User: The target is a DUF4286 domain-containing protein from the Bacteroidota/Chlorobiota group.

Target sequence: MKIIYNVTVSIDHDVQAEWLTWMKVDHIPAVLATGCFLEAKLSKILAEESGGLAYSIQYLCQDADTLEMYQEKHAPELQNIHHAKYLGKYAAFRTILRVEEVFKK

Starting minibinder: GRLTIEEVRERMEEVIERMREVLEEHGVTDAKIRILESYSEENGEVVGYSAVIDFAAPPGMSAEEYRRMEERLLALLQELLALILELQRLLRRR

Predicted complex (target, then binder):
């Protein structure tokens, strides 16, 4: 079963544009370079009312064992890099979802 | 009104507890909620905060229940960020 590793980030307005560029150019490519994920989808969350700007990054992983290996071997370093750069300017939650079925038109 | 550093911390704790309650209401009992602090090298005082919540969606949760949970968590996350930013502003004035 494929796994979606979803990261939802609320980011300070003052750094959002710089953060978004860094995510696109540096951080998401670095996550993909681990070889643990098949793709990543970065989306702006169109929330009705909110206290900040919110984004979703959904990483598609081939199975739970691969995600577990990512969490053990790679996630601490990559998460520490993001945290060191944006400490005090973000809050996040991370959700593990199992792909039950894909429907296409 | 203007809030003190302690009042902002208290409100952050309330928001975090509410996030835990929402997660529990949706059957998530193993979430890891972490408040990450940064300290000044100059005087050892806290100069920043961030928050991260890690969890797995429970087996058998419907897409609609997940969407409702996610929407509730996002609202609280953005409230938490607003408090983090206010705290950062107050700490810089010290």
């Amino acid at each position: 079963m494929k796994i979606i590793y979803n990261v939802t980030v609320s980011i300070d307005h003052d750094v959002q544009a710089e953060w978004l560029t860094w995510m696109k150019v540096d951080h998401i490519p670095a996550v993909l370079a681990t070889g643990c994920f098949l793709e990543a989808k970065l989306s702006k969350i169109l929330a009705e009312e909110s206290g900040g700007l919110a984004y979703s990054i959904q990483y598609l992983c081939q199975d739970a064992d691969t995600l577990e290996m990512y969490q053990e071997k790679h996630a601490p370093e990559l998460q520490n890099i993001h945290h060191a750069k944006y400490l005090g300017k973000y809050a996040a939650f991370r959700t593990i979802l199992r792909v039950e079925e894909v429907f296409k038109k | 009104g203007r809030l003190t550093i302690e009042e902002v911390r208290e409100r952050m704790e309330e928001v975090i507890e509410r996030m835990r309650e929402v997660l529990e209401e949706h059957g998530v009992t193993d979430a890891k909620i972490r408040i990450l602090e940064s300290y000044s090298e100059e005087n050892g005082e806290v100069v920043g905060y961030s928050a991260v919540i890690d969890f797995a969606a429970p087996p058998g949760m419907s897409a609609e229940e997940y969407r409702r949970m996610e929407e509730r968590l996002l609202a609280l996350l953005q409230e938490l960020l607003a408090l983090i930013l206010e705290l950062q502003r107050l700490l810089r004035r010290r």

Advisor: The structures here are computed, so every effect on binding is a prediction, not a measurement.

User: The first candidate carries S50A, A51P, E70Q and L81F. Binder S50 and A51 hydrogen-bond to target G88 and A92, E70 touches target F93, and L81 touches target S10, I11 and Y90. Can you tell me whether binding weakens?

Advisor: Yes, it is predicted to be far weaker, so the starting design remains the incumbent. No reliable binding arrangement emerges. Proline lacks the backbone NH used in strand pairing, making A51P a suspect, though it is not tested alone.

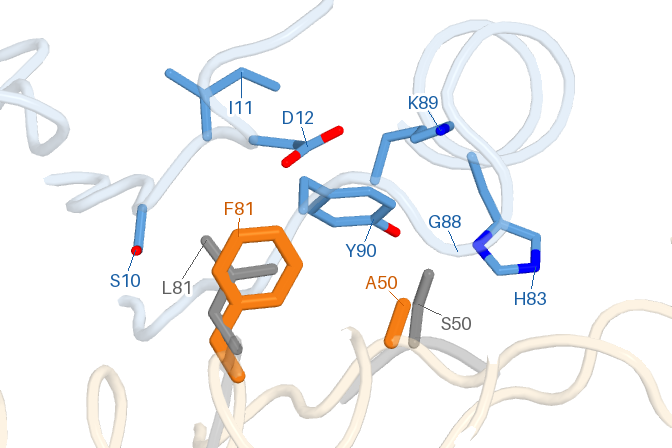
L81F and S50A near target S10, G88 and Y90, with old side chains gray, new ones orange and target residues blue. Each close-up shows one of several predicted models, with close polar atoms joined by dashes; the description keeps to bonds found in a majority of the models.

User: Binder A56 only grazes target I96. Does A56V weaken binding?

Advisor: No, predicted binding is about unchanged, and the incumbent stays. Valine rests against target I96, apparently to little benefit.

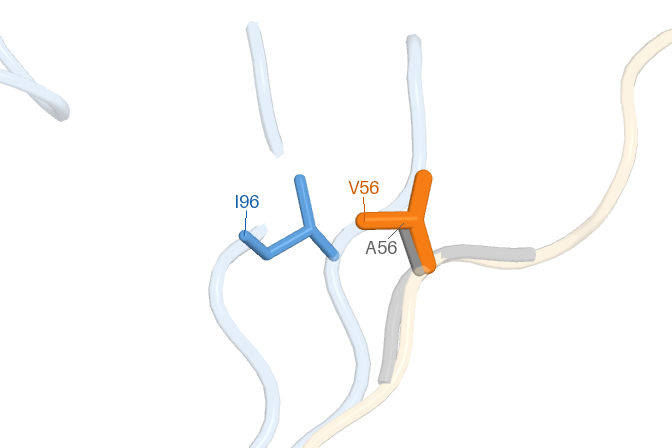
A56V beside target I96.

User: Binder G48 grazes target L87, P59 has no lasting contact, and L81 lies against target S10, I11 and Y90. Could G48K, P59E and L81H boost affinity?

Advisor: Yes, a boost is predicted, and this becomes the incumbent. K48 meets target L87, and E59 forms a salt bridge with target R98. H81 keeps leucine's contacts and adds hydrogen bonds to target S10 and D12. A polar ring plausibly suits that partly polar patch, but the substitutions share the credit.

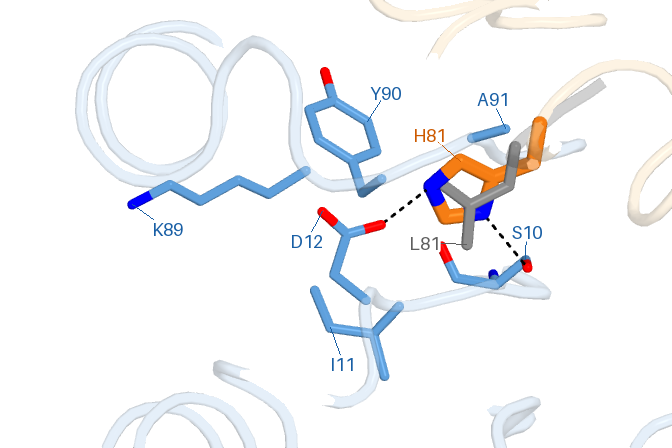
L81H among target S10, I11, D12 and Y90.

User: Binder L36 touches target H83, and Y49 pairs with the backbone of target G88. What is the net effect of L36Y and Y49F?

Advisor: A net gain in predicted binding, so both carry forward. Each keeps its contact, while binder H81 also reaches target G51. Tyrosine may fit the target's histidine ring better, but the contacts do not clearly explain the gain.

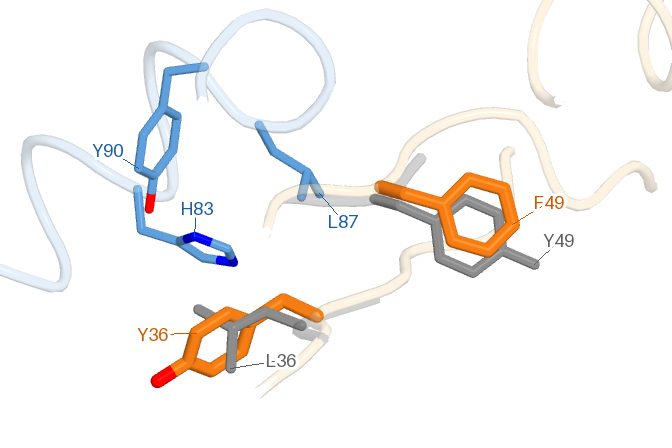
Y49F and L36Y near target H83, L87 and Y90.

User: Binder V46 sits in a loop without lasting target contact. I wonder whether V46P weakens binding.

Advisor: It is predicted to strengthen it, in fact, and joins the incumbent. Proline makes no lasting contact either; it may help by stiffening the loop.

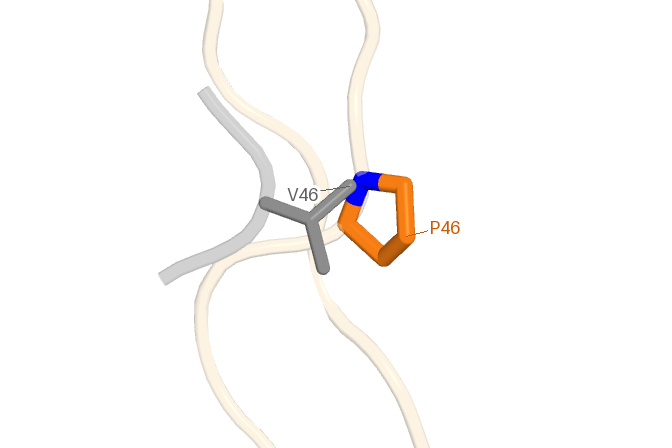
V46P, with no target residue close enough to draw.

User: Binder I53 pairs with target A92 and R94 and touches target F93, while E59 and Q88 contact target R98 and G88, respectively. Do I53V, E59D and Q88R weaken binding?

Advisor: Yes, predicted binding is far weaker, and the incumbent stands. V53 keeps its partners, D59 forms a salt bridge with target R98, and R88 forms others with target D12 and D14. However, binder H81 loses target Y90 and A91. The charge pairs may not make up for looser packing there and around the smaller valine.

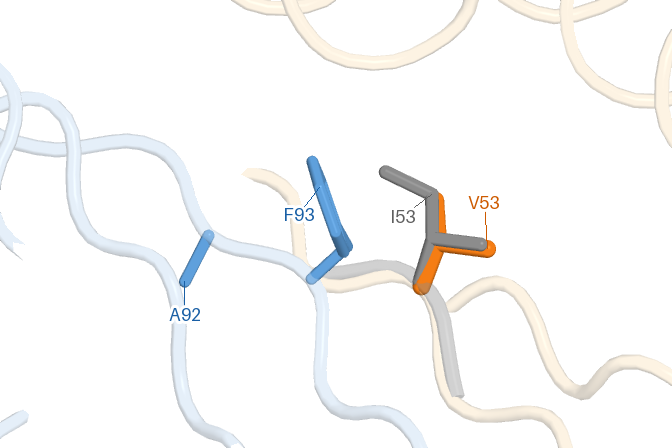
I53V beside target A92 and F93.

User: Binder A51 pairs with target A92, V52 touches target Y90, and L77 covers target A91, A92 and F93. Could A51I, V52Y and L77Y boost affinity?

Advisor: No, a large drop is predicted, and they are discarded. The binder finds no convincing placement, perhaps because the bulkier side chains crowd the paired strands.

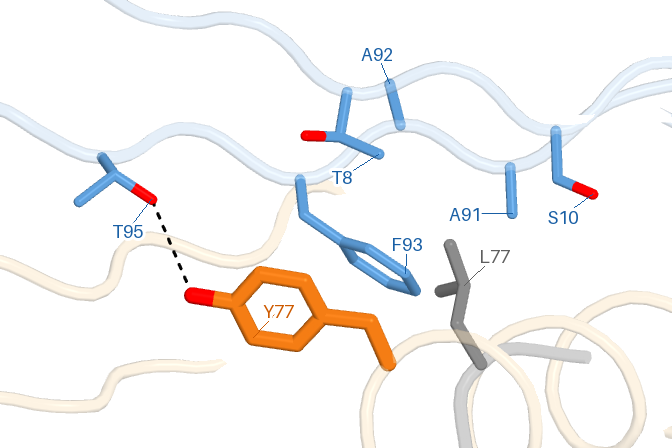
L77Y near target A91, A92 and F93.

User: Binder A56 still just brushes target I96. What is the net effect of A56V on the present incumbent?

Advisor: Essentially none on predicted binding, so alanine stays. Valine again meets target I96, while binder E59 loses its packing against target R98. Extra bulk here seems to offer little.

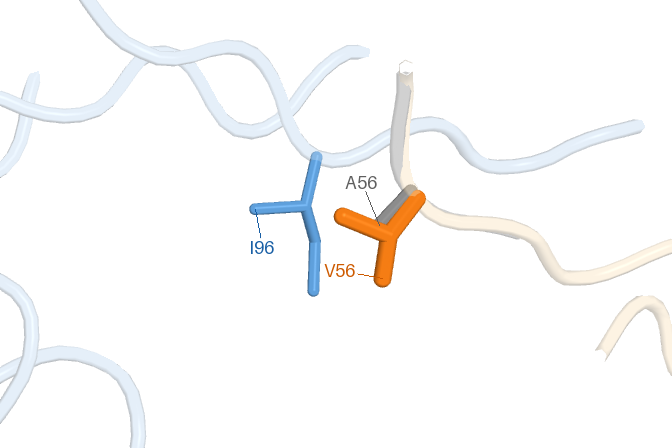
A56V next to target I96.

User: Binder F49, A56 and E59 lie by target G88, I96 and R98, respectively, and H81 hydrogen-bonds to target S10. Might F49Y, A56L, E59P and H81L weaken binding?

Advisor: Yes, modelled binding is weaker, and the incumbent holds. Y49 keeps its backbone bond and L56 touches target I96, but P59 loses target R98, and L81 cannot replace histidine's hydrogen bonds. This suggests that polar contacts at 59, 81 or both matter.

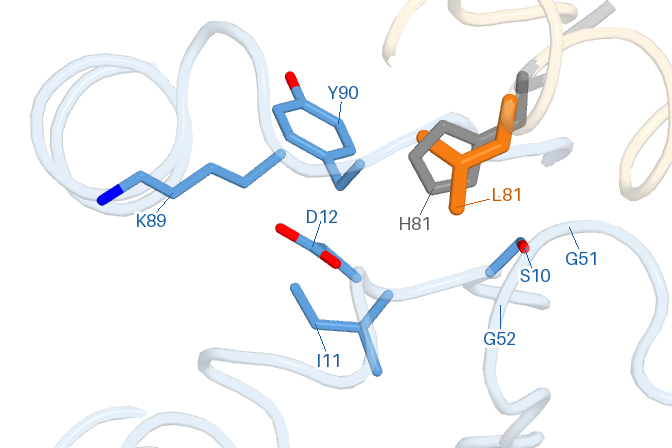
H81L among target S10, I11, D12 and Y90.

User: Binder D54 forms a salt bridge with target R94, E70 touches target F93, and Q88 hydrogen-bonds to target G88. Do D54S, E70S and Q88K weaken binding?

Advisor: Yes, greatly in the prediction, so none is kept. No dependable complex appears. Losing the charge that complements target R94 is one plausible cause.

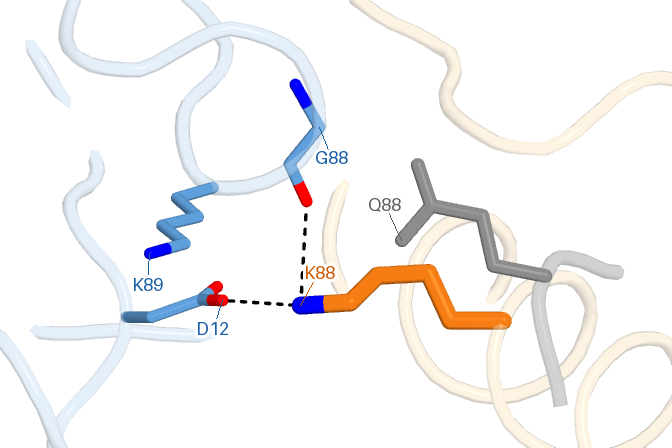
Q88K near target D12, G88 and K89.

User: Binder A51 and I53 pair with the target strand, and L77 rests on target A91 through F93. Could A51K, I53V and L77P boost affinity?

Advisor: No, predicted affinity falls sharply, leaving the incumbent in place. The binding arrangement is uncertain. Proline probably disrupts the binder's second helix, and lysine may be too large for position 51.

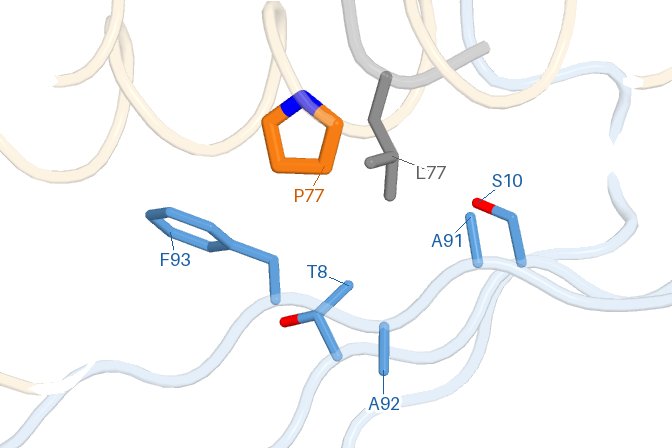
L77P near target A91, A92 and F93.

User: Binder Y36, D54 and E59 contact target H83, R94 and R98, respectively. What is the net effect of Y36S, D54E and E59Q?

Advisor: A net loss in predicted binding, so the incumbent remains. S36 only skims target H83 and L87, E54 preserves the salt bridge, and Q59 still touches target R98. The missing ring, the longer acid or the lost charge could each contribute.

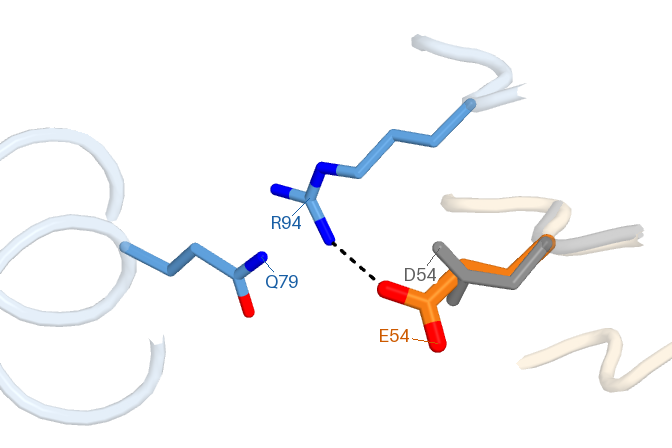
D54E near target Q79 and R94.

User: Binder loop residues R2 and E41 have no lasting target contact, and L85 grazes target D12, G51 and G88. Can you tell me whether R2N, E41P and L85K weaken binding?

Advisor: Predicted binding is actually stronger, making this the incumbent. K85 lies against target D12 and hydrogen-bonds to the backbone of target G51. Lysine plausibly suits this polar edge, although N2 and P41, still off the interface, may help indirectly.

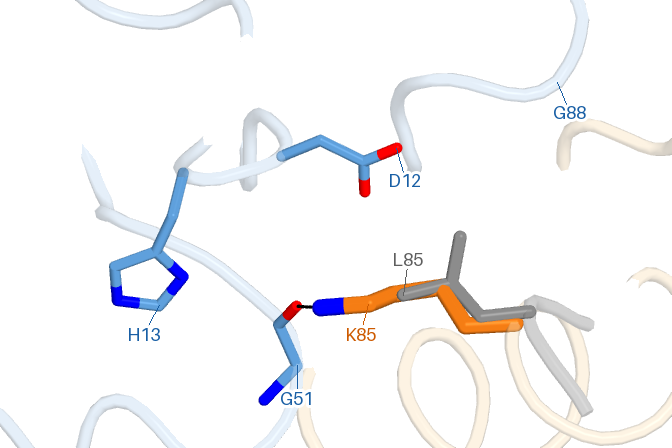
L85K near target D12, G51 and G88.

User: Binder S38 touches target L87, while helix residues I16, H26 and R67 have no persistent target partner. Do I16V, H26F, S38G and R67A weaken binding?

Advisor: No, it is computed to be stronger, and all carry forward. G38 merely brushes target L87, and the others remain off the interface. Binder R34 no longer sits close to target R94, which may relieve repulsion between positive charges, but no single substitution can be credited.

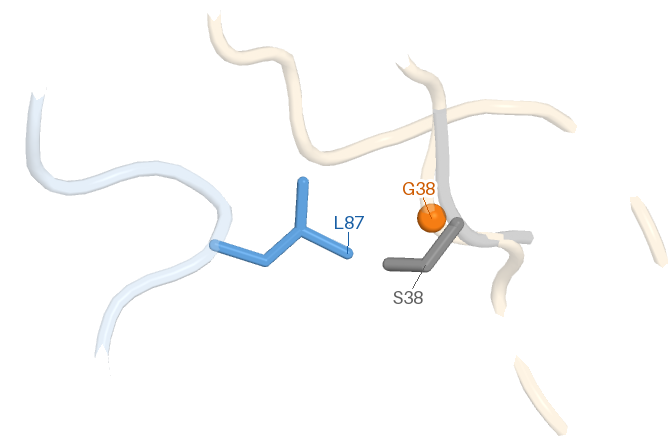
S38G beside target L87.

User: Binder F49 grazes target L87, G88 and Y90, while I53, F55 and L74 all touch target F93. Could F49D, I53V, F55A and L74I boost affinity?

Advisor: No, a large reduction is predicted, and the incumbent stays. D49 meets target L87, and I74 keeps its partners. A55 retains its backbone bonds but loses the packing against target F93 and T95. V53 loses its bond to target A92, as does binder S50 with target G88 and Y90. Both packing and strand pairing seem to suffer.

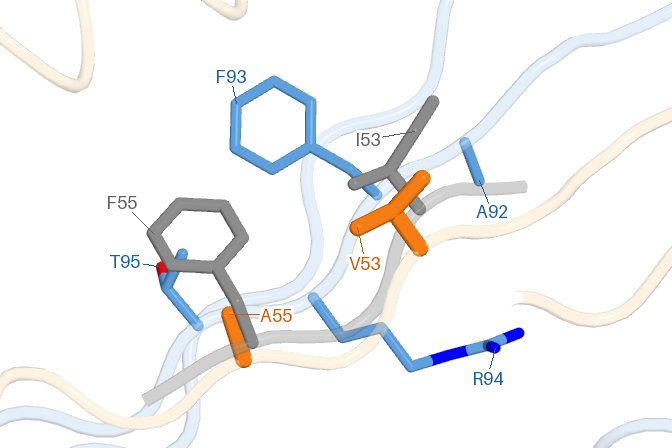
F55A and I53V along target A92, F93, R94 and T95.

User: Binder Y36 touches target H83, I53 touches target F93, and Q78 hydrogen-bonds to target S10, G51 and G52. What is the net effect of Y36Q, I53L and Q78T?

Advisor: A large net loss in predicted binding, so they are dropped. Q36 hydrogen-bonds to target H83 and L53 keeps its partners, but T78 only rests against target S50, probably too short for glutamine's bonds. Binder F55 also loses target F93, and binder R34 again approaches target R94.

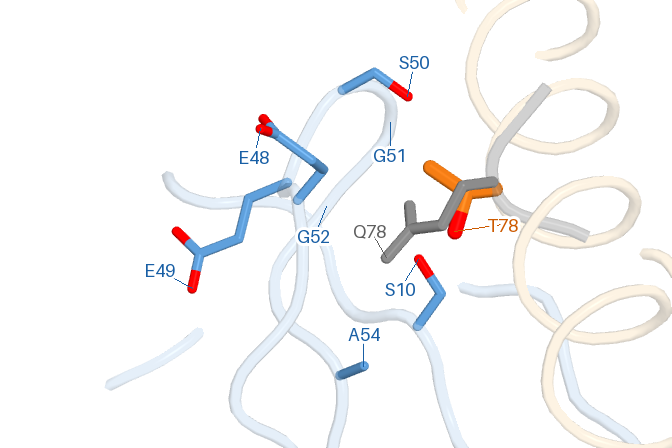
Q78T near target S10, S50, G51 and G52.

User: Which design is best overall, and what does this target want?

Advisor: The incumbent that gains I16V, H26F, S38G and R67A is best, with a confidently modelled interface and far better predicted binding than the start.

Final sequence: GNLTIEEVRERMEEVVERMREVLEEFGVTDAKIRIYEGYSPENGEPVKFSAVIDFAAPEGMSAEEYARMEERLLALLQELHALIKELQRLLRRR

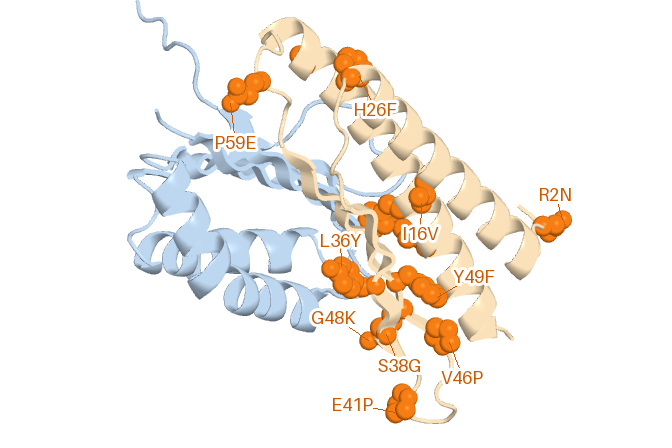
The final complex, with the target pale blue, the binder pale orange and side chains that differ from the start as orange spheres.

The predictions favor a binder strand, around positions 50 to 57, paired with the backbone of target Y90 through I96. They favor a small alanine at 51 and hydrophobic I53, F55, L74 and L77 around target F93. Acidic D54 and E59 complement target R94 and R98, and aromatic Y36 meets target H83. Along the binder's second helix, polar Q78, H81, K85 and Q88 supply hydrogen bonds to target S10 and nearby loops.

Most of these preferences are inferred from combined substitutions. They argue against proline in the pairing strand or contacting helix, though it helps at loop position 46. They also discourage enlarging 51 or 77, replacing I53, shrinking 36, 55 or 78, and placing positive charge beside target R94.